Design review of a nanobody against a Buchnera aphidicola TusA family sulfurtransferase

The target was a sulfurtransferase TusA family protein from Buchnera aphidicola, or one domain of it: MSLKIINLTNFNCPNTIIEFRKKIKNINCYDKILILSNDISTKWDIPLFCNHMNYKLIFNNFKKKPYQFLIQKFE

The starting nanobody, numbered sequentially along its chain, was: QVQLQESGGGLVQAGGSLRLSCKASGITLSLYVSTWYRQAPGKERELVALIIGDIDKATVDSVKGRFTISRDNVQNTVYLEMNNLKPEDTAVYYCNAIDILTKDDYWGQGTQVTVSS

Modelled complex:
Amino acid sequence: MSLKIINLTNFNCPNTIIEFRKKIKNINCYDKILILSNDISTKWDIPLFCNHMNYKLIFNNFKKKPYQFLIQKFE
Amino acid sequence: QVQLQESGGGLVQAGGSLRLSCKASGITLSLYVSTWYRQAPGKERELVALIIGDIDKATVDSVKGRFTISRDNVQNTVYLEMNNLKPEDTAVYYCNAIDILTKDDYWGQGTQVTVSS
């Protein structure tokens, strides 16, 4: 179990979610991942991904860029 | 009043080391996500390292193996140990703390790090 960073701040829609999907493939079970994004579409895309792919969304923060999402794969 | 105060910045030659400190008052840092950000002139602010709890910590790839984040719960202080510094590390470094539950978000004033060649 480790904490990893997926930095998406250099990407825009639609590339942001594409790059996220590529990078998340390398994540081990129970790893915590901080996702950083400047792309407002991730406000909906990341929680949707978590729901479909069995990740827990521990928190998000949209107050200031970069937007932050802390997630963890469970089971 | 919540305050985060950075210190330990300065001028250093390439290959050198610095240790930044972020001392908190008004909050208990062990209950927060603590992050170091940096911002160079004309660039966007970027995340450098973060720590959650005692063992969950990470750094971005550009500083991996050179920078280490840690927290002293007795001193209520987060540290950034910076080794093998390079000119591209020159920036103002900011401490950030965020409460996972309330989303309360606190920032320090920043400390300048300048790395000469």

All structures and binding effects described here were predicted by computation, and none was measured.

The first step was A58D+I100E. The nanobody's A58, in CDR2, lay against target L3 and I5, and its I100, in CDR3, against target F59. Introducing the pair gave a decline in predicted binding. The variant could not be placed reliably, so contacts offered no explanation, and the starting design remained the current lead.

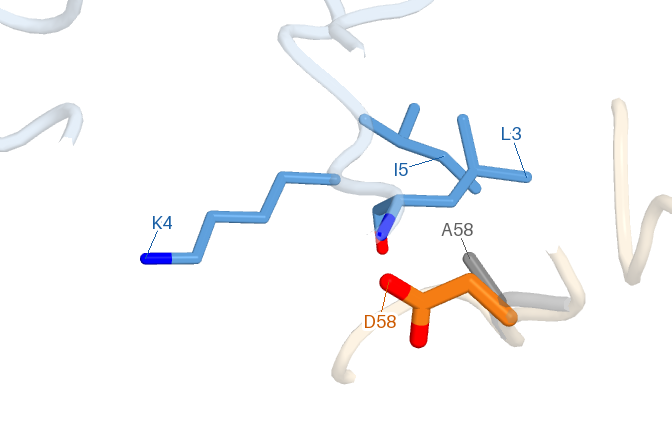
A58D overlaid on the earlier pose, with the old side chain gray, the new one orange and target L3, K4 and I5 blue. These views use one predicted model apiece and draw its polar contacts as dashes; some don't hold up in repeat predictions, and the text doesn't count them.

I52G+I100L changed a CDR2 isoleucine resting on target L3 and L70, along with the CDR3 contact to target F59. This variant probably bound worse, by the prediction. Its pose was uncertain, though glycine may have cost hydrophobic packing.

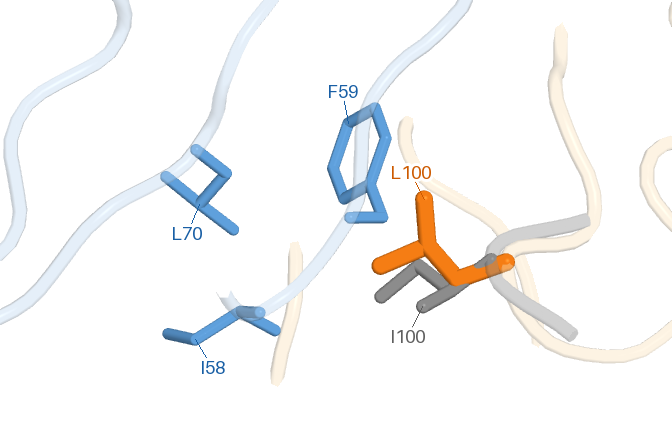
I100L overlaid on the earlier pose, with target I58, F59 and L70.

K57M+A58E replaced a CDR2 lysine that grazed target L3 and the alanine against target L3 and I5. What it did to modelled binding was weaken it. No dependable pose emerged to show why.

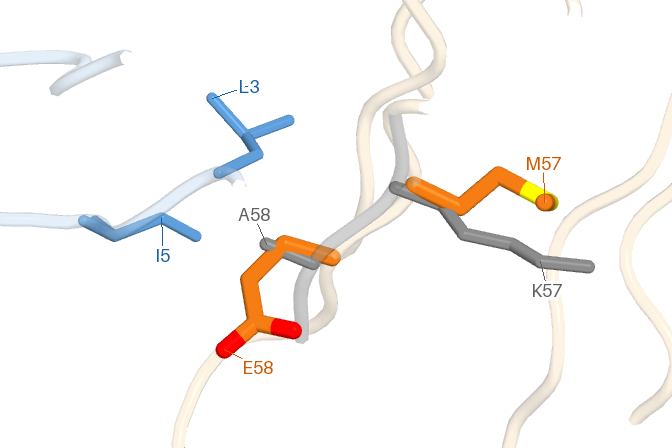
A58E and K57M with target L3 and I5.

V33Q+T59K altered a CDR1 valine on target F59 and a CDR2 threonine that brushed target I5. Its computed effect on binding, judged against the current lead, was a reduction. The placement was unresolved, and neither mutation could be blamed alone.

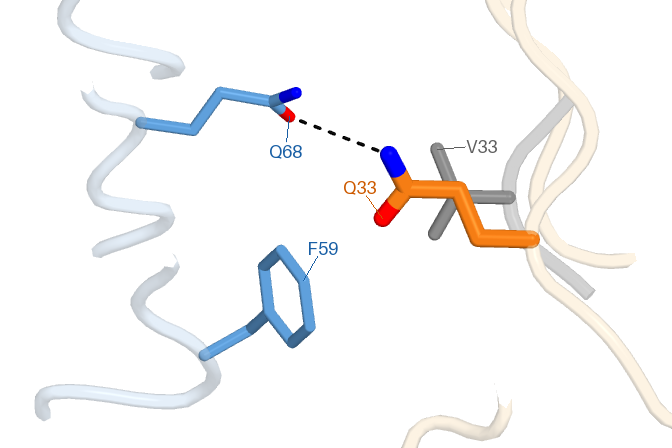
V33Q with target F59 and Q68.

Next came D56N+T102V+D104Y. In CDR2, D56 touched target L3 and formed a salt bridge with target K32. In CDR3, T102 had no stable contact and D104 skimmed target K63. The mutations left the nanobody's predicted hold looser. Losing the bridge was a possible cause, but there was no trustworthy pose to check.

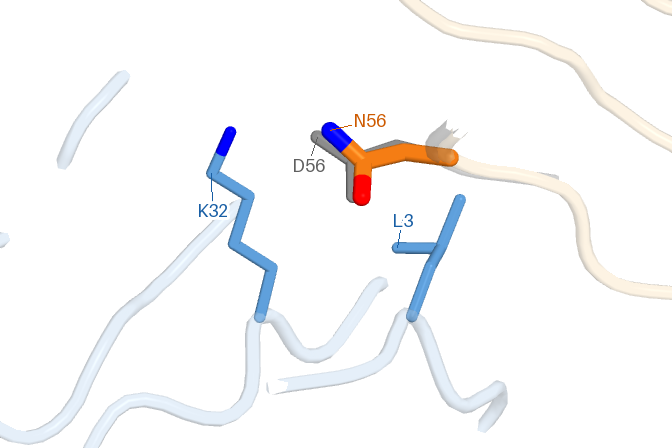
D56N overlaid on the earlier pose, with target L3 and K32.

I100K+D104G changed the CDR3 residues beside target F59 and K63. It was expected to leave the complex about as stable, and was not kept. K100 only grazed target I58 and F59, G104 had no lasting contact, and framework L47 gained packing on target I5. The isoleucine at 100 therefore seemed dispensable.

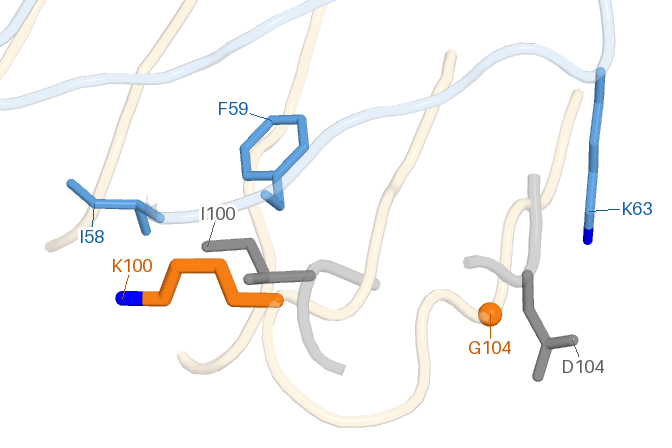
I100K and D104G with target I58, F59 and K63.

L50M+K57A+A58D+I98D spanned CDR2 and CDR3. L50 had covered target L3, I5 and L34, K57 had brushed target L3, A58 had met target L3 and I5, and I98 had leaned on target N61. Introducing all four brought an improvement in predicted binding and a new current lead.

M50 kept only target L34, and A57 still brushed target L3. D58 packed along target L3, K4 and I5 and hydrogen-bonded to the backbone of that I5. D98 and the unchanged D105 both formed salt bridges with target K64, which now lay against nanobody W107 and away from the like charge of nanobody R45. Framework Y37 lost target P66. The backbone bond and the acidic setting for the lysine plausibly helped, although no mutation was isolated.

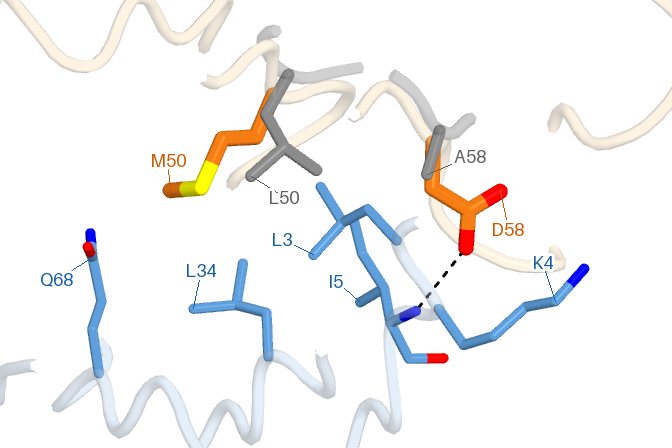
L50M and A58D with target L3, K4, I5, L34 and Q68.

V33N+D99N changed CDR1 and CDR3 residues that had no steady target contact in the current lead. The variant was predicted to bind better and was carried forward. N33 lightly touched target F59, while N99 found no partner. Nanobody I52, D56 and I100 gained packing on target F59, L3 and N61 respectively, as M50 left target L34 and D56 lost its packing on target K32. The benefit may have come from the loops resettling.

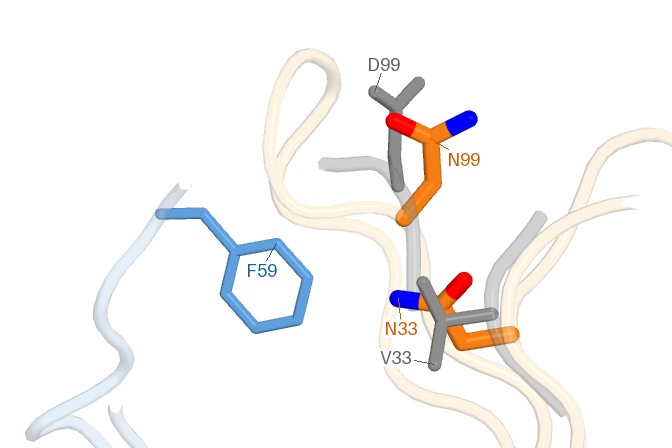
V33N and D99N with target F59.

In S34T+I100E+L101R, only I100 had been engaged, on target F59 and N61, while S34 in CDR1 and L101 in CDR3 had not. What the set did to computed binding was strengthen it, and it became the current lead. None of the new residues held a contact. Framework D61 gained a salt bridge to target K4, though the nanobody's own K64 also approached that lysine, so the contacts explained little. A58D and I100E, unfavorable together at first, now coexisted, suggesting that their surroundings mattered.

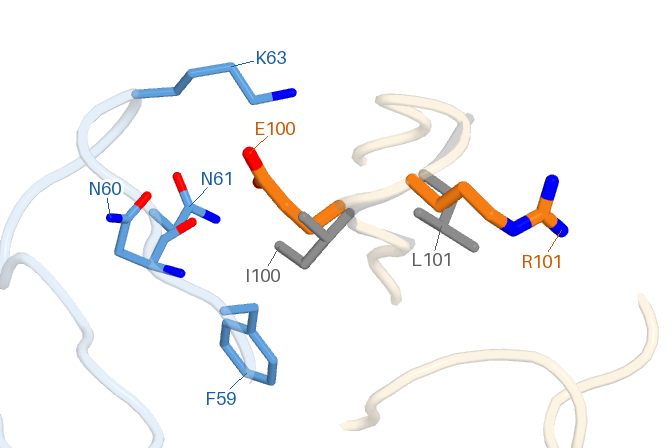
I100E and L101R with target F59, N60, N61 and K63.

D56N+A57M+K103G+D105E changed the aspartates bridging to target K32 and K64, plus residues grazing target L3 and K63. Its predicted effect on binding was a large reduction. E105 kept its bridge, M57 and G103 stayed marginal, and D98 gained a hydrogen bond to target N61. N56, however, only skimmed target M1, S2, L3 and K32, and nanobody D61 lost target K4. The two broken salt bridges probably contributed.

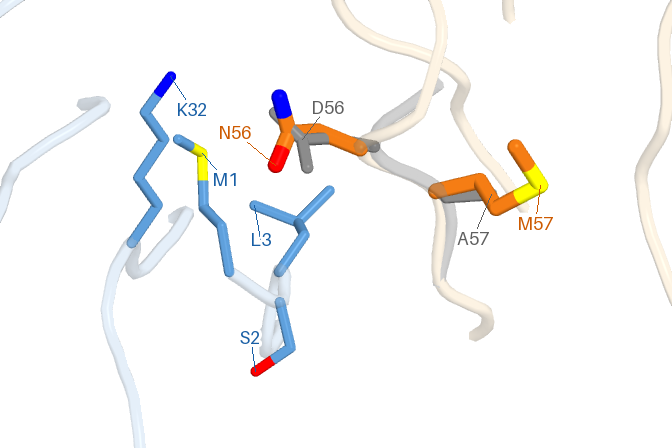
D56N and A57M with target M1, S2, L3 and K32.

D56T+K103Q again replaced the aspartate on target L3 and K32 and the lysine near target K63. It left the modelled hold looser than the current lead's. T56 scarcely reached target L3, and the bridges to target K32 and K4 disappeared. A backbone hydrogen bond between Q103 and target K63, and nanobody I55 settling on target K32, apparently did not compensate.

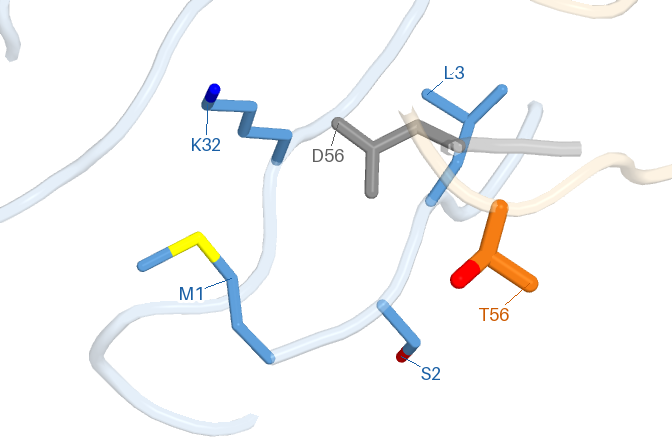
D56T with target M1, S2, L3 and K32.

N96S+D98Y+D105E altered three CDR3 residues around target K64, which N96 grazed and both aspartates bridged. It was expected to weaken the complex greatly. S96 had no stable contact, Y98 lay on target F59, and E105 just reached target N61. Target K64 lost both bridges and its packing with nanobody Y37 and W107, and sat near nanobody R45 again. Dismantling this site was the likely cause.

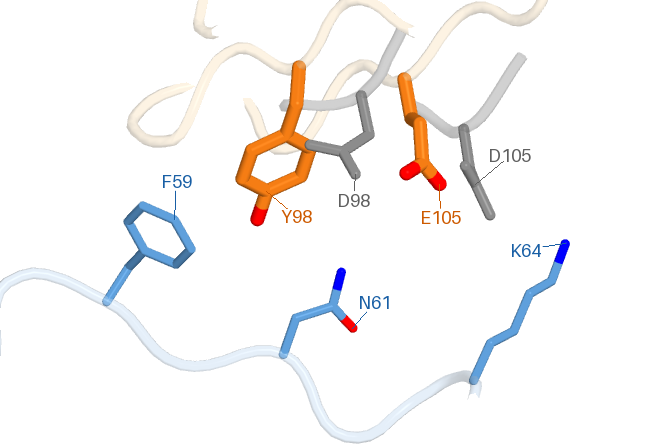
D98Y and D105E with target F59, N61 and K64.

I55G+D56S changed a CDR2 isoleucine with no regular contact and the aspartate on target L3 and K32. Introducing it gave an improvement in predicted binding, and it became the current lead. G55 made no contact, S56 packed on target L3, and nanobody D54 took over the bridge to target K32. Nanobody N33 and M50 gained packing on target F59 and L34, while I52 eased off target L3 and L70 and D61 lost target K4. Glycine may have let the loop bend to present D54, a replacement acid not seen with N56 or T56.

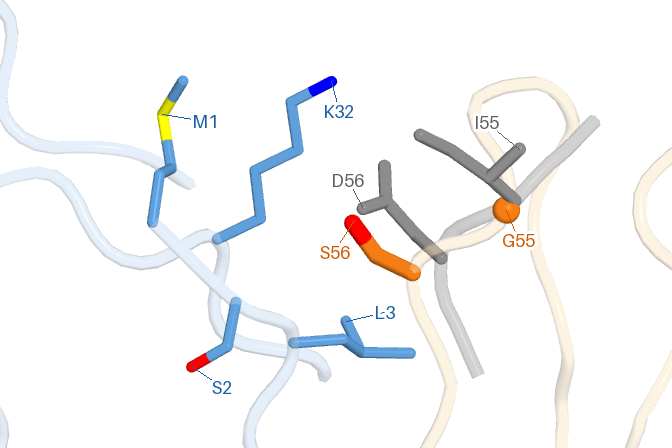
D56S and I55G with target M1, S2, L3 and K32.

N96I+E100Q replaced the asparagine brushing target K64 and the glutamate that now rested on target F59. The variant probably bound worse, as modelled. Both new residues kept those contacts, but nanobody N33 lost its packing on target F59 and nanobody K64 neared the like charge of target K4. The cost may have been indirect.

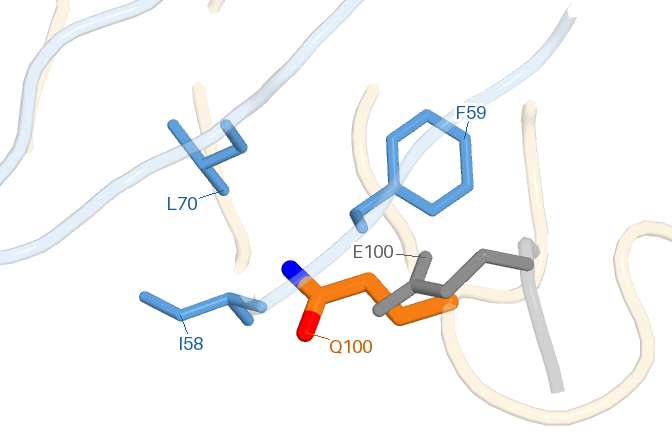
E100Q with target I58, F59 and L70.

S56Y+D105Q changed the serine on target L3 and one aspartate bridging to target K64. What it did to predicted binding was weaken it sharply. With no reliable pose, crowding by tyrosine and loss of the negative charge both remained conjectures.

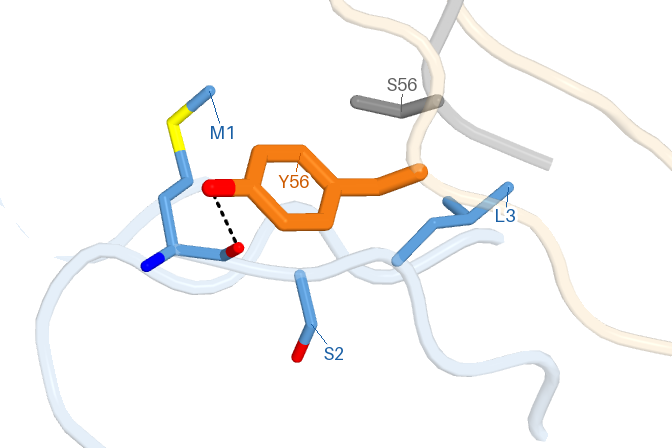
S56Y with target M1, S2 and L3.

I52F+D54N altered an isoleucine lightly touching target L3, K32 and L70, and the aspartate paired with target K32. Against the current lead, its computed effect on binding was a large reduction. F52 packed on target L3 and L70, but N54 only grazed target M1, and nanobody N33 and S56 lost their packing. The added aromatic contact seemingly could not replace these and the salt bridge.

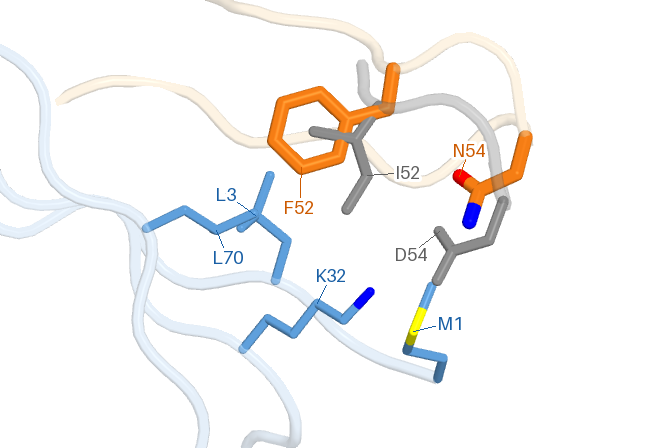
I52F and D54N with target M1, L3, K32 and L70.

N96Y+K103A changed CDR3 residues that skimmed target K64 and K63 respectively. It left the predicted hold far looser. A103 stayed marginal, while Y96 packed against target K64 and hydrogen-bonded to it. That lysine lost nanobody Y37 and its bridge to D98, and N33 lost target F59. The bulky ring probably displaced better partners.

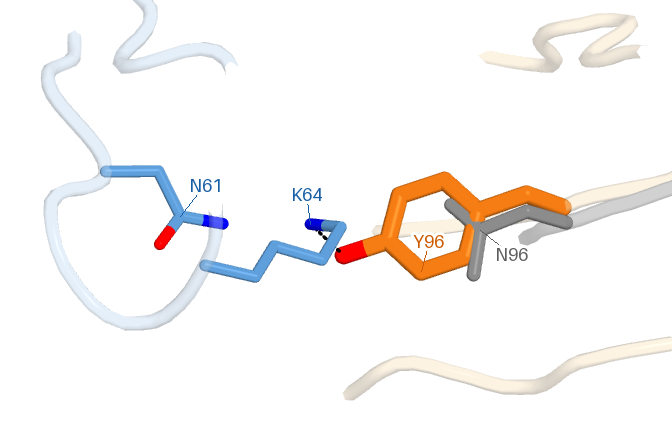
N96Y with target N61 and K64.

The best design came from the thirteenth step and was predicted to bind far better than the start, with a confidently modelled interface. It carried V33N+S34T+L50M+I55G+D56S+K57A+A58D+I98D+D99N+I100E+L101R, giving this sequence: QVQLQESGGGLVQAGGSLRLSCKASGITLSLYNTTWYRQAPGKERELVAMIIGDGSADTVDSVKGRFTISRDNVQNTVYLEMNNLKPEDTAVYYCNADNERTKDDYWGQGTQVTVSS

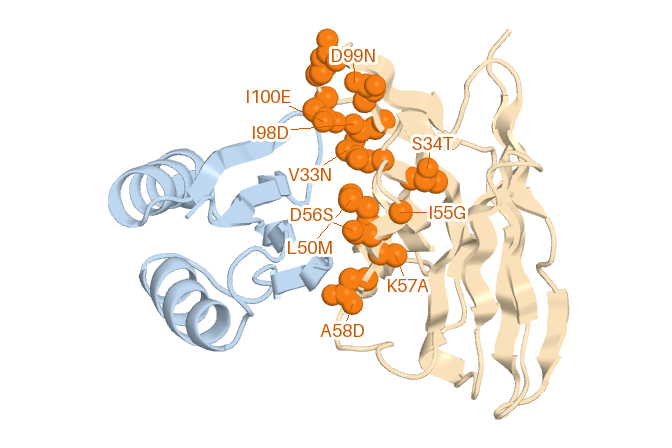
The final complex, with the target pale blue, the nanobody pale orange and side chains that differ from the start as orange spheres.

Overall, the predictions favored acidic partners for the target's lysines. Target K64 was best served by nanobody D98 and D105, with the aromatic Y37 and W107 alongside, and target K32 by a CDR2 aspartate, at 56 or, with G55 and S56, at 54. Nanobody D58 hydrogen-bonded to the target backbone at I5, Y37 to target Q68, and D98 to target N61. Hydrophobic L47 and M50 covered target L36 and L34, small S56 fitted target L3, and polar N33 and E100 sufficed on target F59. The predictions disfavored leaving target K32 without an acid, neutralizing nanobody position 105, and placing bulky aromatics at 52, 56, 96 or 98. Because every step combined mutations, these preferences for single positions remained inferences.